Q: How does a small protein grip a surface where exposed valines, isoleucines and prolines lie among charged side chains? It has to cover the greasy patches without stranding a charge away from water. Here the target is a DUF4160 domain-containing protein from Leptolyngbyaceae.

Target sequence: MVKVFTYGSVVVQVLTRDEHSPPHVPVVSPNYSVELDISAPEIVVKPSSRKARIKNTPKFIKEAIAEVTVRREECKNIWKQYVNKGEFIDD

Starting minibinder: HDEYDYDNLSEEEKEDYKDLAINLIKMARRYKPGKASIVDKAIEAYKNGDEKAFRKYVREMFGLSEEDEEDSEDYYFELELAVRAYLEYFQ

Structure prediction before any mutation:
Amino acid sequence: MVKVFTYGSVVVQVLTRDEHSPPHVPVVSPNYSVELDISAPEIVVKPSSRKARIKNTPKFIKEAIAEVTVRREECKNIWKQYVNKGEFIDD
Amino acid sequence: HDEYDYDNLSEEEKEDYKDLAINLIKMARRYKPGKASIVDKAIEAYKNGDEKAFRKYVREMFGLSEEDEEDSEDYYFELELAVRAYLEYFQ
Repeated sequence: MVKVFTYGSVVVQVLTRDEHSPPHVPVVSPNYSVELDISAPEIVVKPSSRKARIKNTPKFIKEAIAEVTVRREECKNIWKQYVNKGEFIDD
Repeated sequence: HDEYDYDNLSEEEKEDYKDLAINLIKMARRYKPGKASIVDKAIEAYKNGDEKAFRKYVREMFGLSEEDEEDSEDYYFELELAVRAYLEYFQ
């Protein structure tokens, strides 16, 4: 995996082994995780994000979407560099 | 239990669930564009009090397997709260 950036104890990553489309990033903290689809400027949760924890999941996910939205271009560049699969709709 | 009861949520928690539900609906439209009717079916099942159908359509909307239903009750309850917040917002 390649670390794209962090905020607090949360790490935004690109996984580089056996990854498939669409372009996406795991957002991981000690207690929670979610995968976000970065293929479009409007960031959404990627299907099958079963790793999200229940009690603070909405707040964690909301913050993850906000942070990745701001730094989407960094995530996009790392994805293209190490995975380069799938399409970004704004290319 | 009572911590997952919609009426016991704070207003901030309800807003977080509403925001999550909006994002999950956008996700469903992106990943399953021919499945827009799944959202409508979940709404209809909710209005009719058909809990089995509601849970089925929520699970189908987010790509969860039937096998996960028993082992992921807390996660399923989180999705149910999110869809309820969405319905309150859009009714």

A: Every structure and outcome here is a prediction, and none rests on a binding measurement. Each variant is built on the template, meaning the best design so far, and compared with it. Residues belong to the binder unless marked as the target's.

Q: In helix 1, Asp16 and Tyr17 touch target Pro58, and Asp16 and Asp19 pair with target Lys62. What about D16L, Y17N and D19Q, plus D68L at a loop position without steady contact?

A: The variant comes out behind in the prediction, with no reliable placement. Losing the charge pairing and the aromatic cover for proline may explain it, but no replacement is isolated.

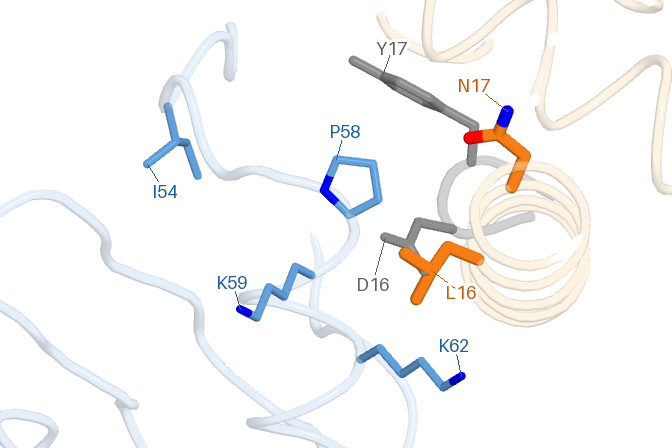
D16L and Y17N near target Pro58 and Lys62, with old side chains gray, new ones orange and target residues blue. Only one of the repeated predictions is pictured each time, with dashes for its possible hydrogen bonds; only those that persist from model to model count as bonds in the text.

Q: And Y17V, L20N, N23Y and Y75I? Tyr17 meets target Pro58, Leu20 meets target Pro58 and Ile61, and Asn23 hydrogen-bonds to the target's backbone at Ile43 and Val45. Tyr75, in helix 4, has no steady partner.

A: This is expected to be a far weaker binder, and its position is uncertain. Plausibly, polar Asn20 suits the greasy patch poorly and bulky Tyr23 crowds the backbone.

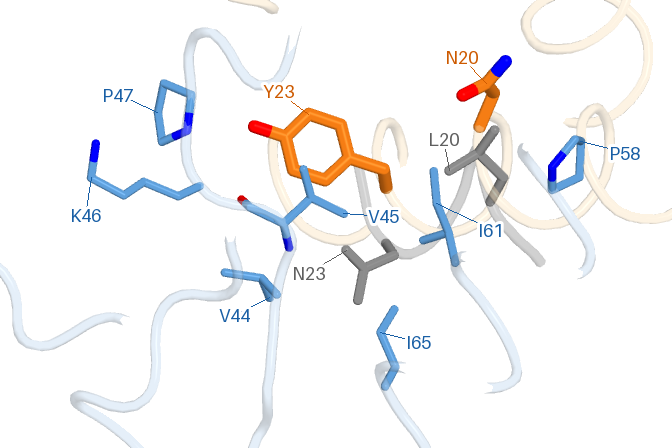
N23Y and L20N, overlaid on the earlier pose, near target Val45, Pro58 and Ile61.

Q: Loop residue Glu3 forms a salt bridge with target Lys55. What does E3A do?

A: The prediction is about level, so the template stays. The bridge goes, as does Leu24's contact with target Val45, suggesting that neither contributes much.

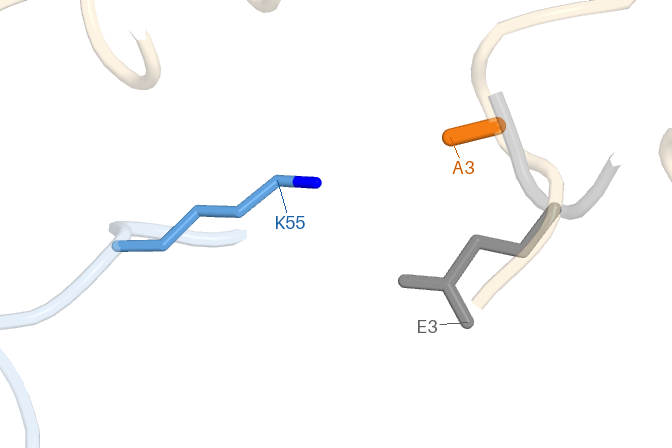
E3A beside target Lys55.

Q: Arg30, in helix 1, pairs with target Asp37, hydrogen-bonds to target Glu42's backbone and touches target Val44. What if R30I joins D19Y, replacing a partner of target Lys62, and D68E in the loop?

A: It performs about the same in silico and is not kept. The binder shifts, with Ile30 against target Val44, Tyr19 against target Lys62 and Ile65, and Glu68 free. Nonpolar contact may offset the lost salt bridges.

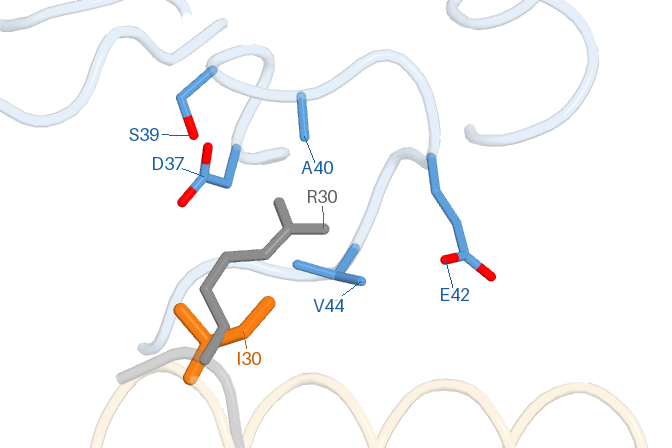
R30I near target Asp37, Glu42 and Val44.

Q: What about K52N in helix 3, G63E and L64M in a loop, and D74F in helix 4? None of the old residues steadily touches the target.

A: This variant comes out ahead in the prediction and becomes the template. Of the four, only Phe74 gains a steady contact, with target Lys55. A ring against lysine's hydrocarbon stem could explain the gain, though the credit cannot be divided.

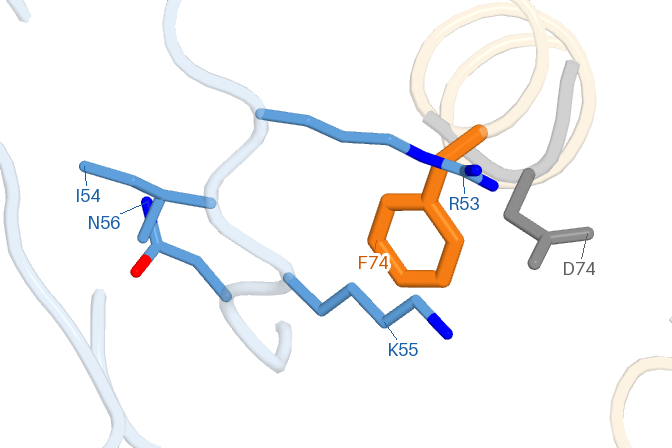
D74F near target Arg53, Lys55 and Asn56.

Q: Leu79, in helix 4, also lacks a steady partner. How does L79F fare?

A: It is expected to hurt, and leaves the docking uncertain. Contacts offer no explanation; perhaps the ring disturbs the binder's own packing.

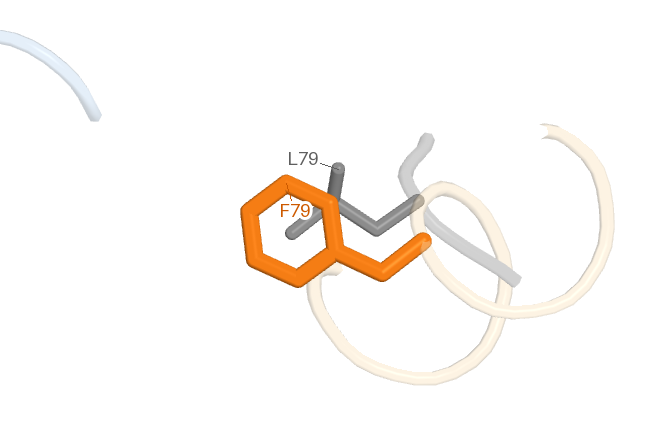
L79F, with no target residue close enough to draw.

Q: Next are R30F, Y31E and Y75N. Arg30 and Tyr31 both bond to target Asp37, Tyr31 also lies against target Pro22, Lys46 and Pro47, and Tyr75 has no steady contact.

A: The variant underperforms badly in silico, without a dependable pose. One likely cost is that target Asp37 loses its partners and faces another acid.

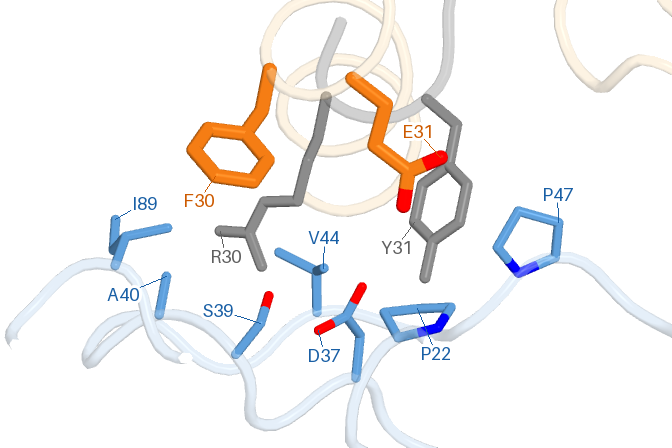
Y31E and R30F near target Pro22, Asp37 and Pro47.

Q: What of D19M, N23L, R30M and Y31P? The old residues make polar bonds to the target's Lys62, Asp37 and backbone.

A: They fall far behind in the prediction, with no trustworthy placement. These nonpolar side chains cannot supply those bonds, and proline may also distort helix 1.

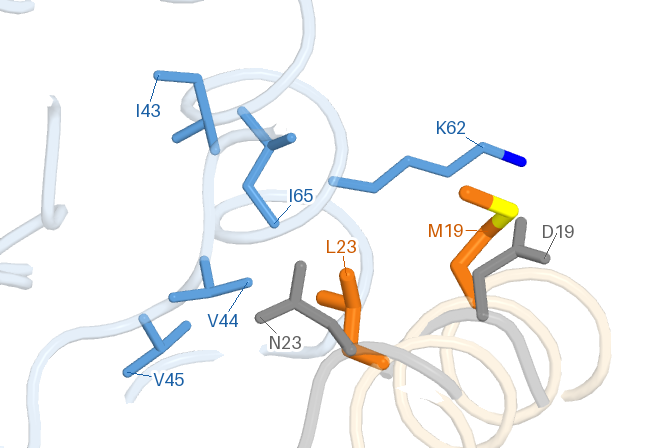
N23L and D19M, overlaid on the earlier pose, near target Val45, Lys62 and Ile65.

Q: And R30E alone, replacing the arginine paired with target Asp37?

A: A much weaker binder is expected, and no clear pose emerges. Glutamate probably repels the target's Asp37 and Glu42.

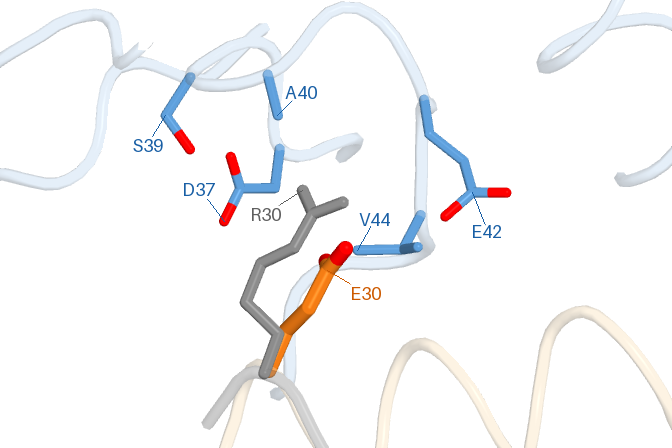
R30E, overlaid on the earlier pose, near target Asp37 and Glu42.

Q: In this template, loop residues Asp2 and Glu3 and helix 4's Ser72 make no lasting target contact. What do D2N, E3P and S72Y do?

A: They outperform the template in silico and are carried forward. None gains a steady contact, so the effect seems indirect. Phe62 and Glu63 gain backbone hydrogen bonds with target Arg53, and Asp71 meets target Lys55, while Leu20 and Asn23 lose some contacts.

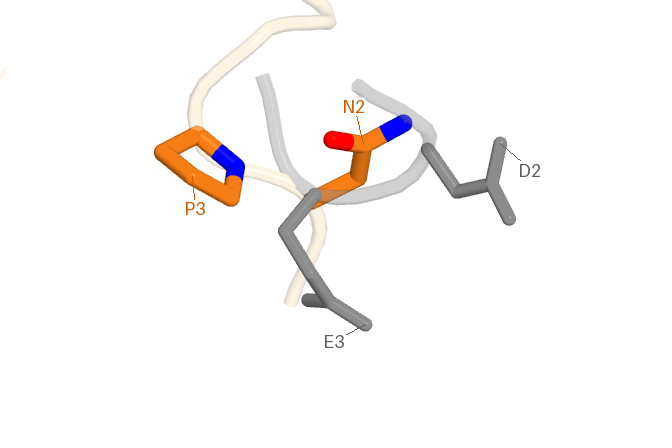
E3P and D2N, with the old binder overlaid on the new pose and no target residue in range.

Q: Does E80K matter, given that Glu80 in helix 4 has no steady target partner?

A: It is expected to help, and joins the template. Lys80 has no partner either, and Glu63 loses its bond to target Arg53, so contacts do not explain the gain.

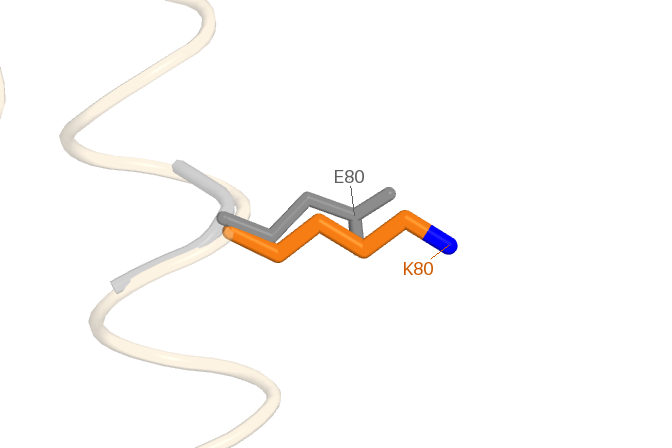
E80K, with no target residue near enough to show.

Q: Consider L20G, K26R, E44T and E78D. Leu20 covers target Pro58, Lys26 pairs with target Glu42, Glu78 grazes target Asn56 and Pro58, and Glu44 in helix 2 has no steady contact.

A: The variant comes out far behind in the prediction and cannot be placed reliably. Glycine is a suspect, since it removes nonpolar surface and tends to loosen helices, but the others may contribute.

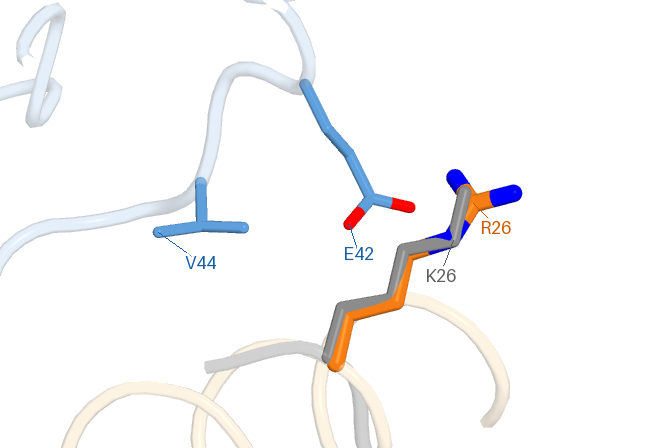
K26R near target Glu42 and Val44.

Q: Arg30 now bonds to target Glu42 and touches target Val44. What about R30F by itself?

A: It is expected to hurt greatly, with the pose unresolved. Lost polar bonds may be only part of it: isoleucine is tolerated alongside other replacements in an earlier template, so the ring's shape may matter too.

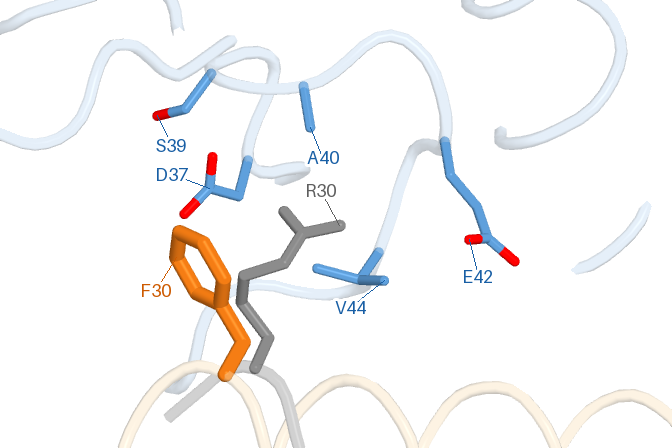
R30F near target Asp37, Glu42 and Val44.

Q: Met27, in helix 1, rests against target Val45 and Pro47. How does M27W do?

A: It underperforms by a wide margin in silico. Trp27 touches target Val44 and Pro47, and the binder shifts, parting Leu20 from target Pro58 and Asn23 from target Ile65. The rigid ring seems too large for methionine's place.

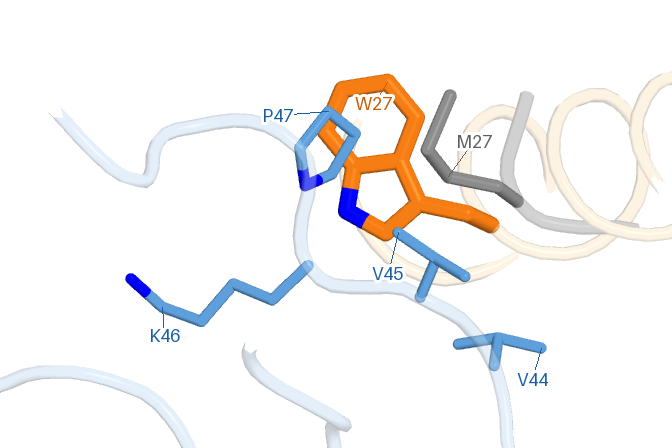
M27W near target Val44, Val45 and Pro47.

Q: Met64 only brushes target Arg50. What happens with M64L, which restores the original loop residue?

A: Leucine comes out ahead in the prediction and is kept. It merely grazes target Arg53, which explains little, but the result suggests that the earlier gain came despite L64M.

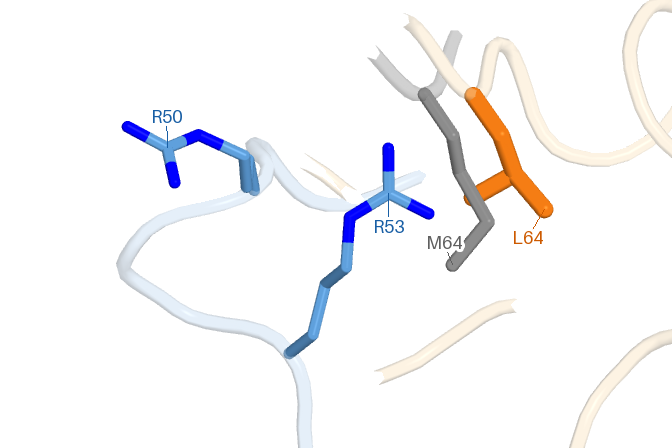
M64L near target Arg50 and Arg53.

Q: Tyr75 now lies against target Arg53. And Y75W?

A: That is expected to be a far weaker binder. Trp75 meets target Val45 instead, and the shifted binder loses contacts with target Lys46, Lys59 and Lys62. The larger ring may push helix 1 out of place.

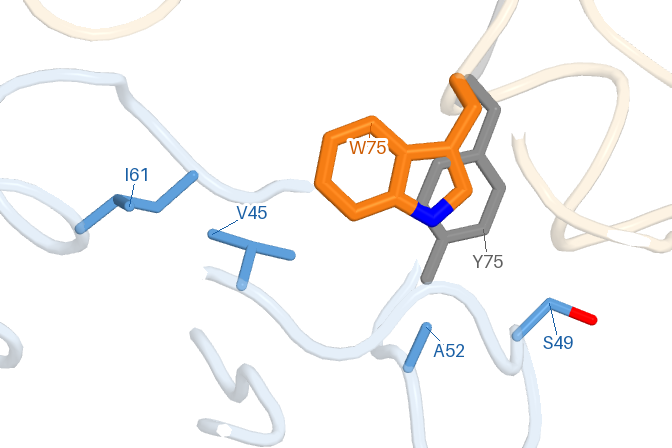
Y75W near target Val45 and Ile61, with the old binder overlaid on the new pose.

Q: Glu12, in helix 1, makes a salt bridge with target Lys59. What does E12M change?

A: Little in the prediction, and the template stands. Met12 finds no steady partner. The bridge is probably worth little, as is common for charge pairs exposed to water.

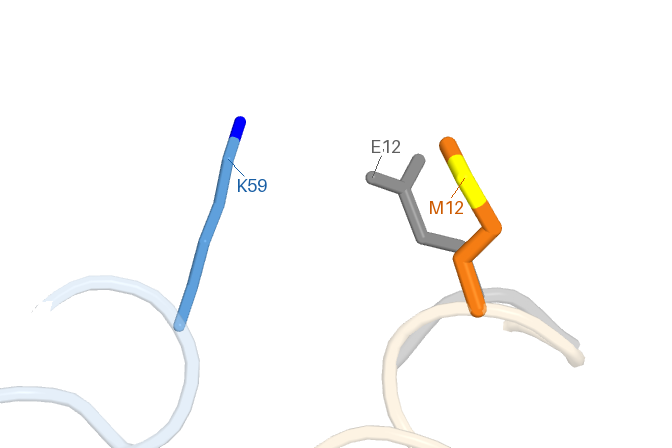
E12M beside target Lys59.

Q: Phe62, in helix 3, has a backbone hydrogen bond with target Arg53. What about F62L?

A: It falls well behind in the prediction, a large loss. That bond disappears, along with Glu12's salt bridge. Leucine has the same backbone, so the ring presumably holds this segment in position.

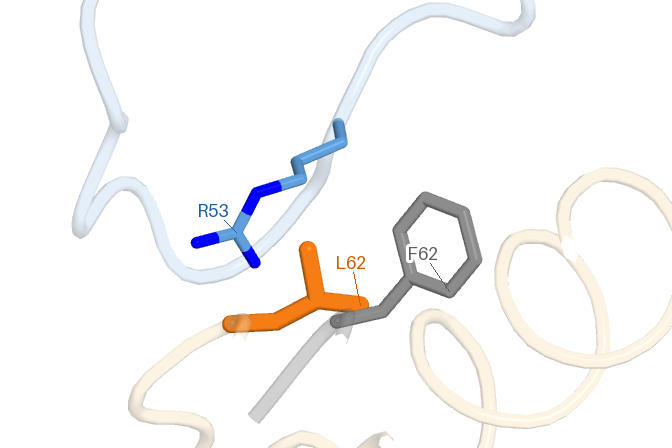
F62L beside target Arg53.

Q: And F74Y, where Phe74 leans on target Lys55?

A: It underperforms in silico. Tyr74 keeps that contact and adds a hydrogen bond to target Asn56's backbone. The bond may not repay the cost of taking the hydroxyl out of water.

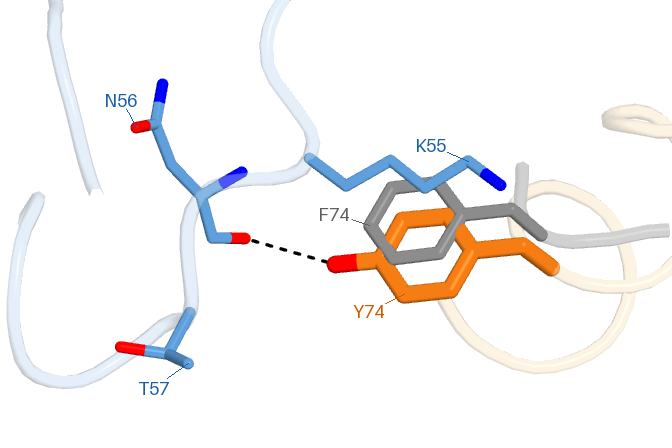
F74Y near target Lys55 and Asn56.

Q: Which design is best overall?

A: The one carrying D2N, E3P, K52N, G63E, S72Y, D74F and E80K. It comes out far ahead of the start in the prediction, with a confidently modelled interface.

Final sequence: HNPYDYDNLSEEEKEDYKDLAINLIKMARRYKPGKASIVDKAIEAYKNGDENAFRKYVREMFELSEEDEEDYEFYYFELKLAVRAYLEYFQ

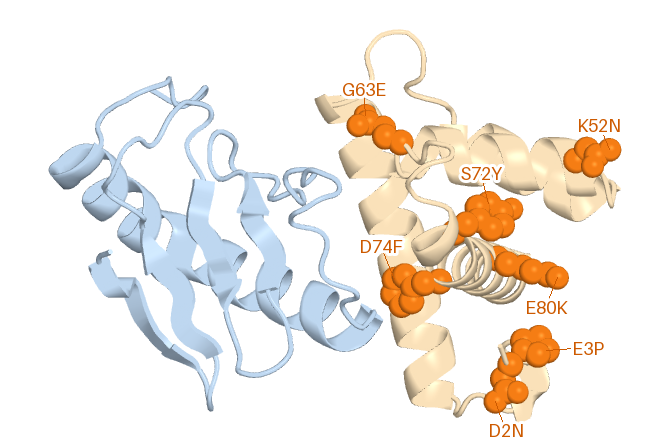
The final complex, with the target pale blue, the binder pale orange and side chains that differ from the start as orange spheres.

Q: So what does this target want from a binder?

A: The predictions favor a helix 1 that mixes nonpolar and polar side chains. Tyr17 and Leu20 cover target Pro58, while compact Asn23 and flexible Met27 fit against target Val45. Asp16 and Asp19 pair with target Lys62, and Arg30 and Tyr31 bond to target Asp37. Of these, only positions 27 and 30 are varied alone.

Beside that helix, they favor aromatics of particular size and polarity: Phe62 and Tyr75 at target Arg53, and Phe74 on target Lys55. They disfavor glutamate or phenylalanine at 30, tryptophan at 27 or 75, leucine at 62, a hydroxyl on the ring at 74, phenylalanine at 79, and wholesale exchange of helix 1's polar contacts for greasy ones.